Side-chain edits to a minibinder against a Mesonia DUF4168 domain-containing protein

Target sequence: MLKSVKLNLFLFVAMLGTLGISAQTASKDVSDQDLNKFADAYQAVQMENQKAQQEMVVIIQDNGLEVARFQEIQQAQTDPNTKLDATEKELASHKAIIDNFQKMQPELESRMEEVINDTGLTMERYQEVAAAIQADRELQQELQAIMVKKTQGGAPAANSKG

Starting binder sequence: MSEEQLLEILFELTTILFIETGPLTKEEYIKSAKSLNKIFDELIKNNPKFKEQILRSQLLAQFFLYIRYKKSQ

The two are predicted to dock like this:
Amino acid sequence: MLKSVKLNLFLFVAMLGTLGISAQTASKDVSDQDLNKFADAYQAVQMENQKAQQEMVVIIQDNGLEVARFQEIQQAQTDPNTKLDATEKELASHKAIIDNFQKMQPELESRMEEVINDTGLTMERYQEVAAAIQADRELQQELQAIMVKKTQGGAPAANSKG
Amino acid sequence: MSEEQLLEILFELTTILFIETGPLTKEEYIKSAKSLNKIFDELIKNNPKFKEQILRSQLLAQFFLYIRYKKSQ
Repeated sequence: MLKSVKLNLFLFVAMLGTLGISAQTASKDVSDQDLNKFADAYQAVQMENQKAQQEMVVIIQDNGLEVARFQEIQQAQTDPNTKLDATEKELASHKAIIDNFQKMQPELESRMEEVINDTGLTMERYQEVAAAIQADRELQQELQAIMVKKTQGGAPAANSKG
Repeated sequence: MSEEQLLEILFELTTILFIETGPLTKEEYIKSAKSLNKIFDELIKNNPKFKEQILRSQLLAQFFLYIRYKKSQ
């Protein structure tokens, strides 16, 4: 099970990487301080992701669609090989939802950057540290130990500095 | 698969999409969006009890990919 799960994530990351992602200058030097800041930022981003998902669901429902139906329409509009079987009312609802997502975008990006900056990382540094962790098993293990310690230990000295 | 393991996978997927930057052509965007849908369809097939949670994560994942594409325009 764990091997299958980790393999799926590697396949997904490899697929995105083959699309010519241009963030190639990621720092190879990741300090213990960087890892602690990253752990705090990662948890804060996780909370913002859950809030964003709830906001998106509310927007979809307020415009008269279920989440699954919105996604069927979106997929059909993205893939010309997928036959779209949507009414004019459903298409109008989908357009209204997309307009609201576009309005939400800059505020969501600002909220994400703010929670990351509050830990002492810039967005760019967060992305560099994330890329370094994905490439380095020892960093992955160190991060996991830090995350466990933060959920069990309460307020260690590192939390006082963050 | 446990609920905790699934939620961790879903968070990791959306986090990877949030941190990935760089330009996307329209062809690259369509290919990536289809691949994401395929991954989430597999997650739903293997975890039907958690379909609604997986769909919510799929919403956010596709939104992050869309944002990256629109910024490339």

The target is a DUF4168 domain-containing protein from Mesonia, possibly a single domain of it, and the site is mostly helical. The binder has 73 residues and three helices. Helix 1 lies against target residues including Phe12, Tyr42 and Tyr126, helix 2 reaches Gln75 and Asp79, and helix 3 runs past Met56, Gln71 and Glu109.

All structures are computed, and every binding outcome is a prediction from the modeled interface, not a measurement. Each candidate carries one edit to the reference, the best binder so far, and the edit is carried forward only if predicted binding improves.

1. The edit is methionine in place of Lys71, which forms a salt bridge from helix 3 to target Glu109. Against the reference, this candidate likely loses on binding. Met71 finds no steady partner, and packing is both gained and lost elsewhere. The probable cost is the charge pair, which a neutral side chain cannot supply.

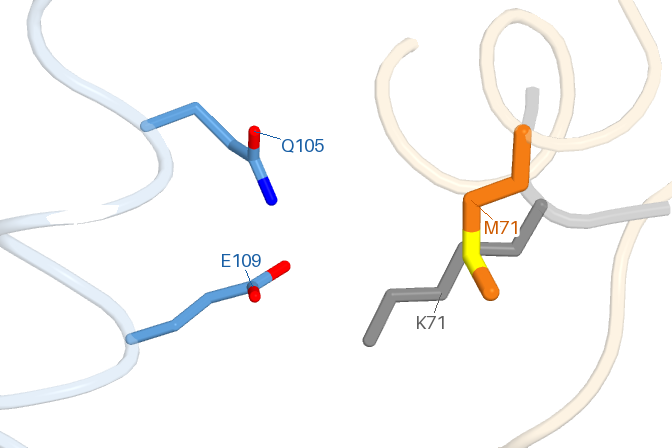
Methionine in place of Lys71 near target Gln105 and Glu109, with the old side chain gray, the new one orange and target residues blue. Here and below, any dashes link polar atoms that lie close in one sampled model; a bond that most other predictions lack is treated as absent in the text.

2. Binder Leu24, in a loop, rests on target Leu19. Swapping in isoleucine is predicted to leave an equally good binder. Ile24 has no lasting contact with the target, which suggests that this hydrophobic contact contributes little.

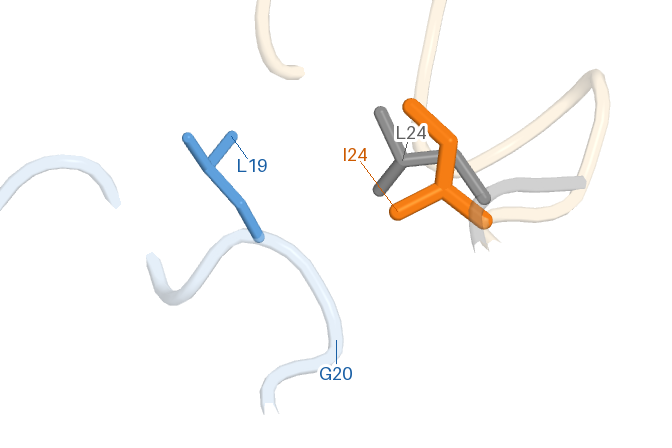
Isoleucine in place of Leu24, with target Leu19 and Gly20.

3. The edit is tyrosine in place of Leu17, a helix 1 residue without a steady target contact. With tyrosine present, the target is engaged worse in the model. Tyr17 reaches target Glu109, but the pose shifts, and binder Thr15, Ile16 and Ile19 lose their packing on target Tyr42, Val13 and Tyr126. The larger ring appears to unseat the helix.

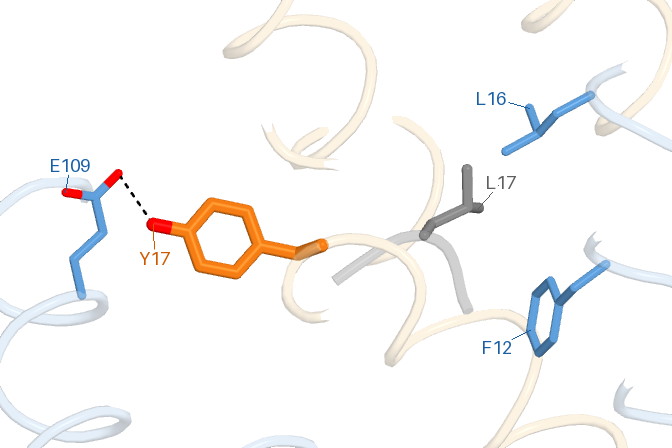
Tyrosine in place of Leu17, with target Phe12, Leu16 and Glu109.

4. Binder Ala33, on helix 2, just grazes target Thr78. Swap in arginine and the binder ends up far weaker in the prediction. Arg33 lies against target Gln74 and hydrogen-bonds to Thr78, yet the pose moves and binder Leu55 leaves target Ala68. Accommodating so long a side chain may cost more than its contacts return.

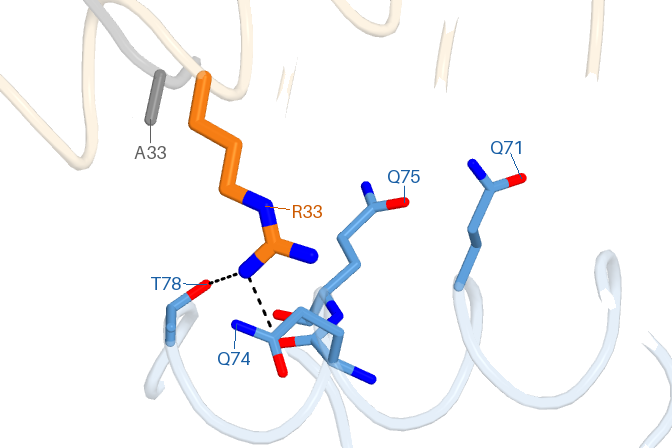
Arginine in place of Ala33, with target Gln74, Gln75 and Thr78.

5. The edit is glutamine in place of Thr15, which sits on helix 1 against target Tyr42. This candidate likely wins on binding against the reference. Gln15 keeps that packing and adds a hydrogen bond to target Tyr126, while binder Ile19 gains target Ala130. The longer polar side chain seems to bridge the two tyrosines. This candidate becomes the reference.

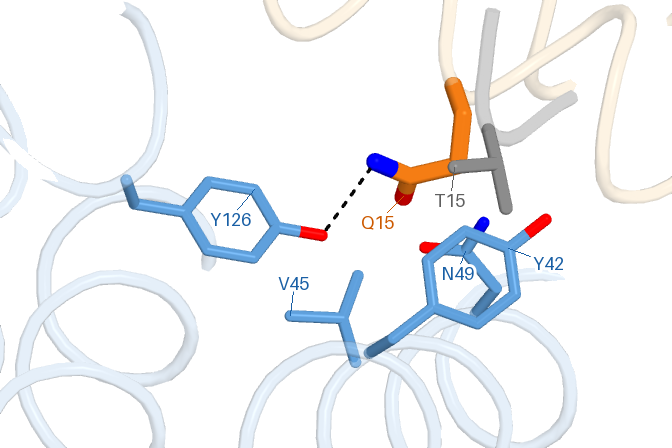
Glutamine in place of Thr15, with target Tyr42 and Tyr126.

6. Binder Arg56, on helix 3, lies across target Gln53 and Val57. Swapping in alanine is expected to leave binding about the same. Ala56 only brushes those residues, while binder Ser57 gains a hydrogen bond to target Gln53. Either the arginine adds little or the new bond helps cover its loss.

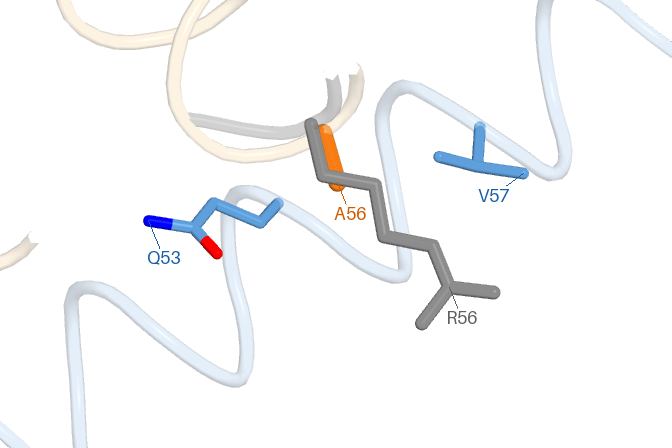
Alanine in place of Arg56, with target Gln53 and Val57.

7. The edit is phenylalanine in place of Gln15, which contacts target Tyr42 and hydrogen-bonds to Tyr126. With the ring in place, the target is predicted to be engaged worse. Phe15 packs among target Phe38, Tyr42 and Tyr126 but cannot make the hydrogen bond. Binder Phe18 and Ile19 also lose target Tyr126 and Ala130, respectively. Despite its aromatic surroundings, the position seems to prefer a flexible polar group.

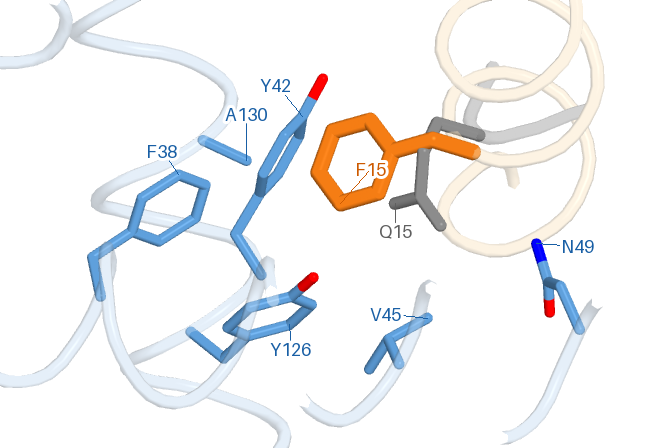
Phenylalanine in place of Gln15, with target Phe38, Tyr42 and Tyr126.

8. The edit is lysine in place of Arg56, the neighbor of target Gln53 and Val57. Swap it in and the modeled binder performs much like the reference. Lys56 retains both contacts. Taken with the alanine result, this suggests that neither charge nor length matters much here.

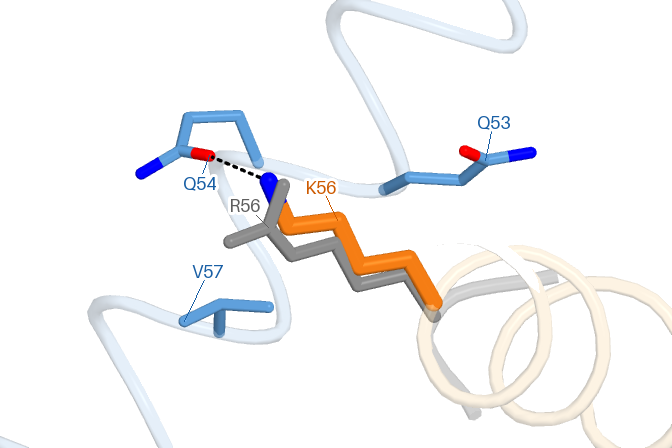
Lysine in place of Arg56, with target Gln53 and Val57.

9. The edit is glycine in place of Ile19, which rests on target Tyr126 and Ala130 from helix 1. Against the reference, the candidate likely loses by a wide margin. Gly19 scarcely reaches target Gln127, the pose shifts, binder Gln15 stops packing on target Tyr42, and binder Phe18 loses target Ile116 and Tyr126. Glycine removes a hydrophobic support and may also loosen the helix.

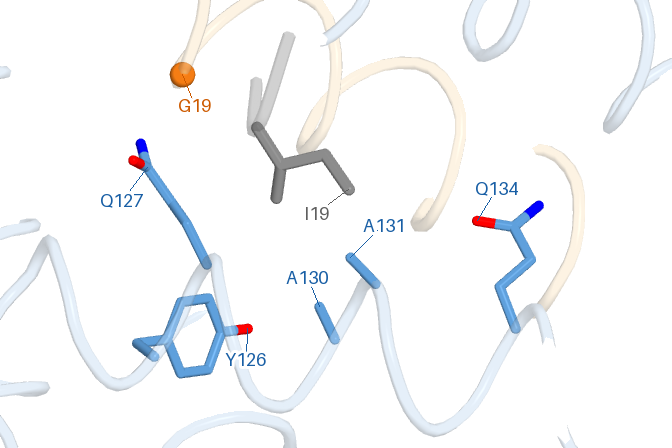
Glycine in place of Ile19, with target Tyr126, Gln127 and Ala130.

10. Binder Ile67, on helix 3, leans on target Gln105. Swapping in valine leaves predicted binding about level with the reference. Val67 keeps the contact, so the extra carbon of isoleucine appears dispensable.

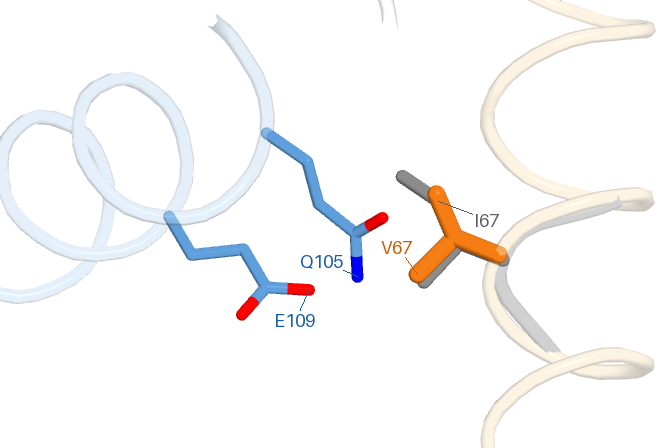
Valine in place of Ile67, with target Gln105 and Glu109.

11. The edit is tryptophan in place of Arg68, a helix 3 residue in marginal contact with target Ile21. With tryptophan there, the target is engaged less well in the prediction. Trp68 has no steady partner, the pose changes, and binder Gln15 and Phe18 lose packing on helix 1's side of the site. The bulky ring may disturb how the binder sits without adding anything in return.

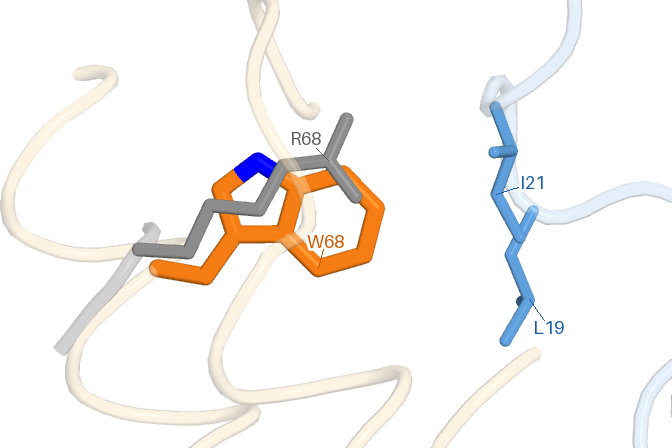
Tryptophan in place of Arg68, with target Leu19 and Ile21.

12. The edit is tyrosine in place of Ile19, whose target partners are Tyr126 and Ala130. Swap it in and the binder is expected to end up weaker. Tyr19 spreads over target Met123, Tyr126 and Gln127, but the pose shifts and binder Phe18 loses target Ile116 and Met123. The ring probably crowds its neighbor. Since glycine also does poorly, a medium hydrophobic side chain seems to fit best.

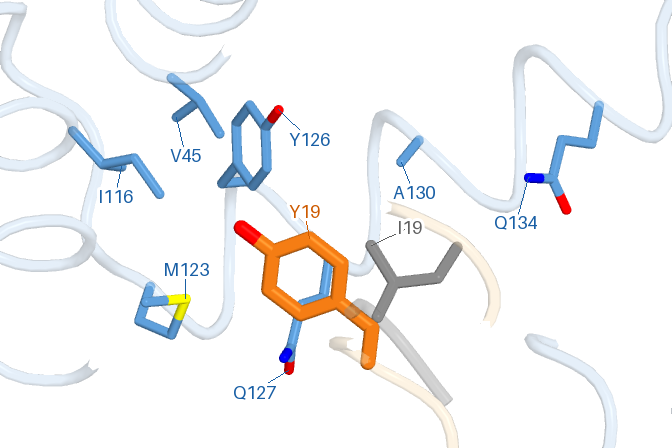
Tyrosine in place of Ile19, with target Met123, Tyr126 and Gln127.

13. The edit is valine in place of Ile9, a helix 1 residue with no steady target partner. Against the reference, it likely ties on binding. Val9 also stays clear of the target, and a similar branched hydrophobe presumably serves the same role within the binder.

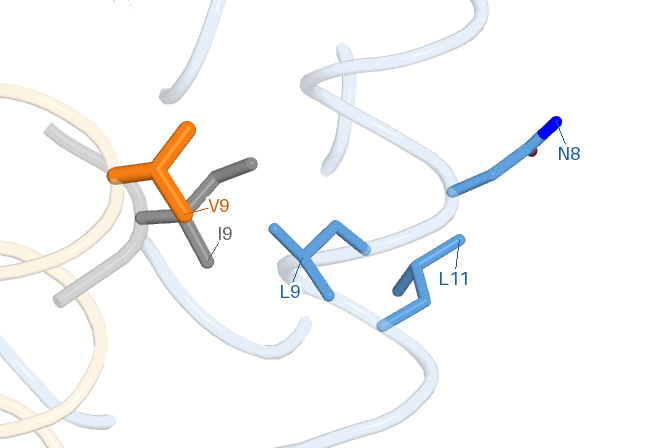
Valine in place of Ile9, with target Asn8, Leu9 and Leu11.

14. Binder Leu59, on helix 3, sits in a pocket of target Met56, Ile60, Val67, Phe70 and Gln71. Swapping in alanine is predicted to leave a weaker binder. Ala59 only skims target Met56 and Gln71, and binder Phe18 and Ile19 lose some packing too. A methyl group probably leaves this largely hydrophobic pocket underfilled.

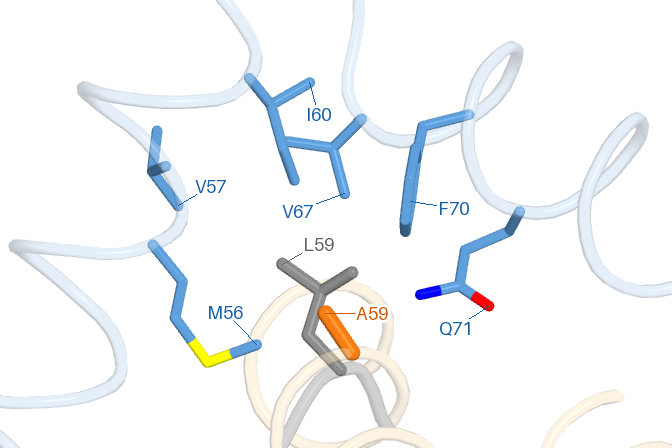
Alanine in place of Leu59, with target Met56, Ile60, Val67, Phe70 and Gln71.

15. The edit is aspartate in place of Phe11, which lies on helix 1 over target Tyr42, Val45, Gln46 and Asn49. With aspartate in place, the target is predicted to be engaged better. Asp11 touches only Gln46 and hydrogen-bonds to it. Binder Gln15 gains packing on target Val45 and a hydrogen bond to the Tyr42 backbone, and binder Ile39 reaches target Met15. The small polar residue appears to suit Gln46 while letting Gln15 settle closer. This candidate becomes the reference, with Gln15 retained.

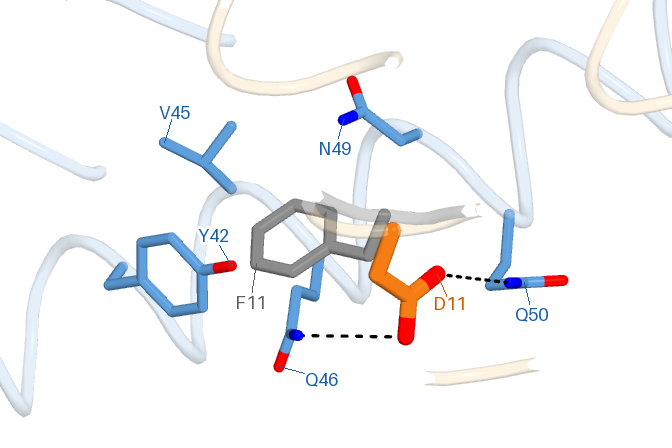
Aspartate in place of Phe11, with target Tyr42, Val45, Gln46 and Asn49.

16. The edit is phenylalanine in place of Leu59, in the pocket lined by target Met56, Ile60, Val67, Phe70 and Gln71. Swap it in and the binder ends up much weaker in the model. Phe59 touches the same residues, so the contacts do not explain the drop. Given the alanine result, the pocket may be matched to leucine's size and shape.

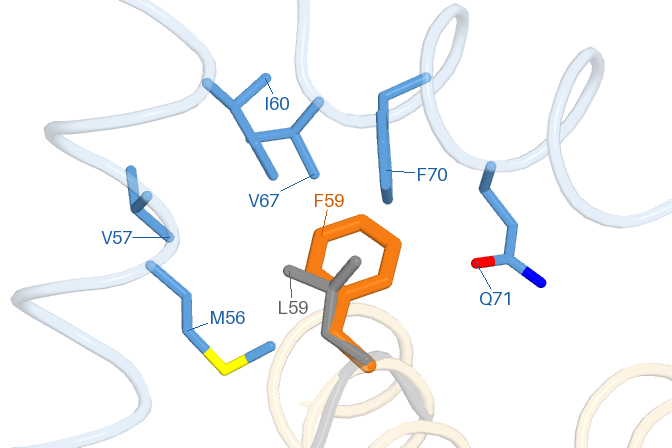
Phenylalanine in place of Leu59, with target Met56, Ile60, Val67, Phe70 and Gln71.

17. The edit is tyrosine in place of Arg68, which has no steady target contact in the current reference. The candidate likely loses heavily on binding. Tyr68 hydrogen-bonds to the backbone of target Leu19, while binder Ile39 and Leu60 lose target Met15 and Ala52. These changes hardly account for so large a drop, but together with tryptophan they suggest that aromatic rings suit this position poorly.

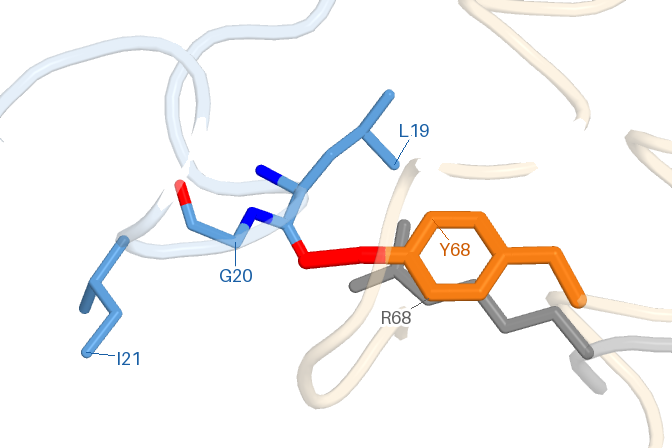
Tyrosine in place of Arg68, with target Leu19, Gly20 and Ile21.

18. Binder Ile16, on helix 1, contacts target Leu9, Phe12 and Leu16. Swapping in glutamate is expected to leave an equally good binder. Glu16 lies against target Val13 instead, and binder Leu13, Thr14 and Glu20 pick up target Leu9, Asn49 and Leu19. This redistribution may offset the lost hydrophobic packing.

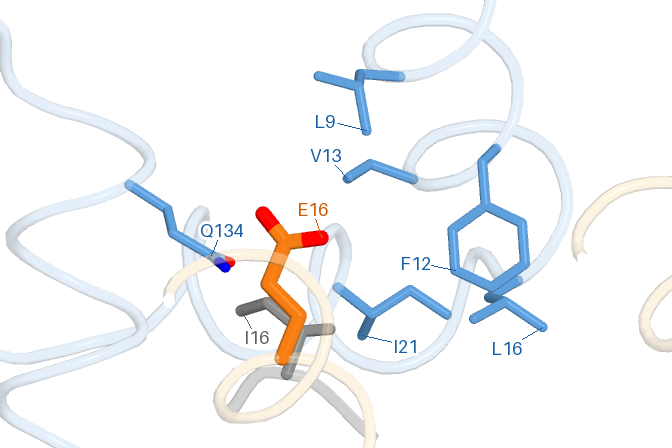
Glutamate in place of Ile16, with target Leu9, Phe12, Val13 and Leu16.

19. The edit is glutamate in place of Ile9, which has no steady contact with the target. With glutamate in place, predicted engagement is far worse. Glu9 finds no partner either, but the pose shifts and binder Ile16 loses target Phe12. Because valine is tolerated, the effect is plausibly indirect, with a charge upsetting hydrophobic packing within the binder.

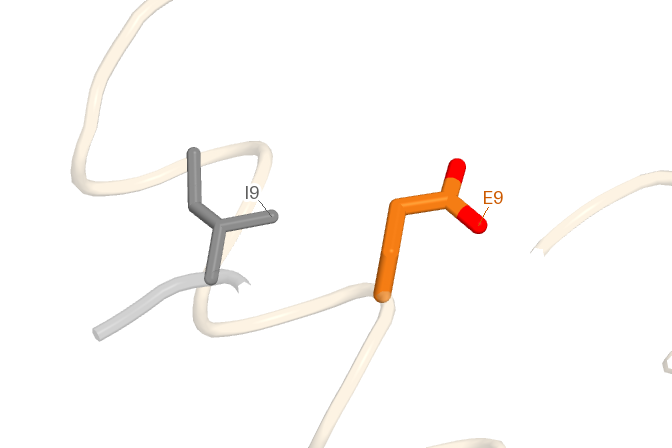
Glutamate in place of Ile9, with the old binder laid onto the new pose and no target residue close enough to draw.

The best design overall is candidate 15, with glutamine in place of Thr15 and aspartate in place of Phe11. It is predicted to bind far better than the starting binder, and its interface is modeled with confidence.

Final binder sequence: MSEEQLLEILDELTQILFIETGPLTKEEYIKSAKSLNKIFDELIKNNPKFKEQILRSQLLAQFFLYIRYKKSQ

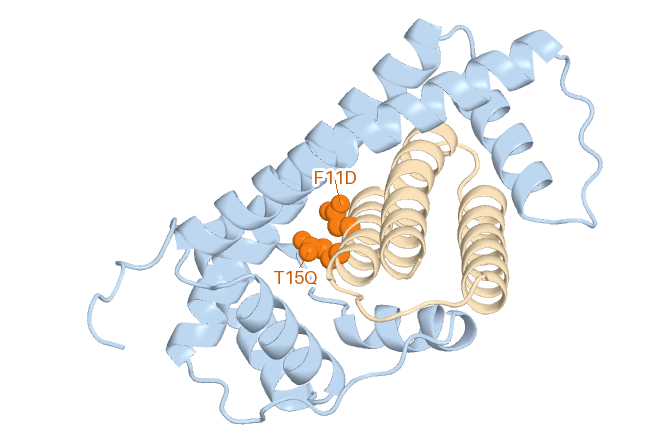
The final complex, with the target pale blue, the binder pale orange and the side chains that differ from the start as orange spheres.

The predictions favor a binder that combines well-placed polar groups with closely sized hydrophobes. On helix 1, they favor aspartate at position 11 for target Gln46, glutamine at 15 to link target Tyr42 and Tyr126, and isoleucine at 19 against Tyr126. On helix 3, they favor leucine at 59 in the pocket around target Met56 and Phe70, and lysine at 71 opposite target Glu109. Binder Phe18 and Phe63 also pack extensively, though neither is edited here.

Binder positions 16, 24, 56 and 67 tolerate the substitutions tried, while position 9 appears to need a hydrophobe despite lying off the interface. The predictions argue against aromatic rings at binder positions 11, 15, 17, 19, 59 and 68, against arginine at 33, and against stripping back the side chains at 19 and 59. A new contact does not by itself improve predicted binding, particularly when it moves the binder off its existing ones.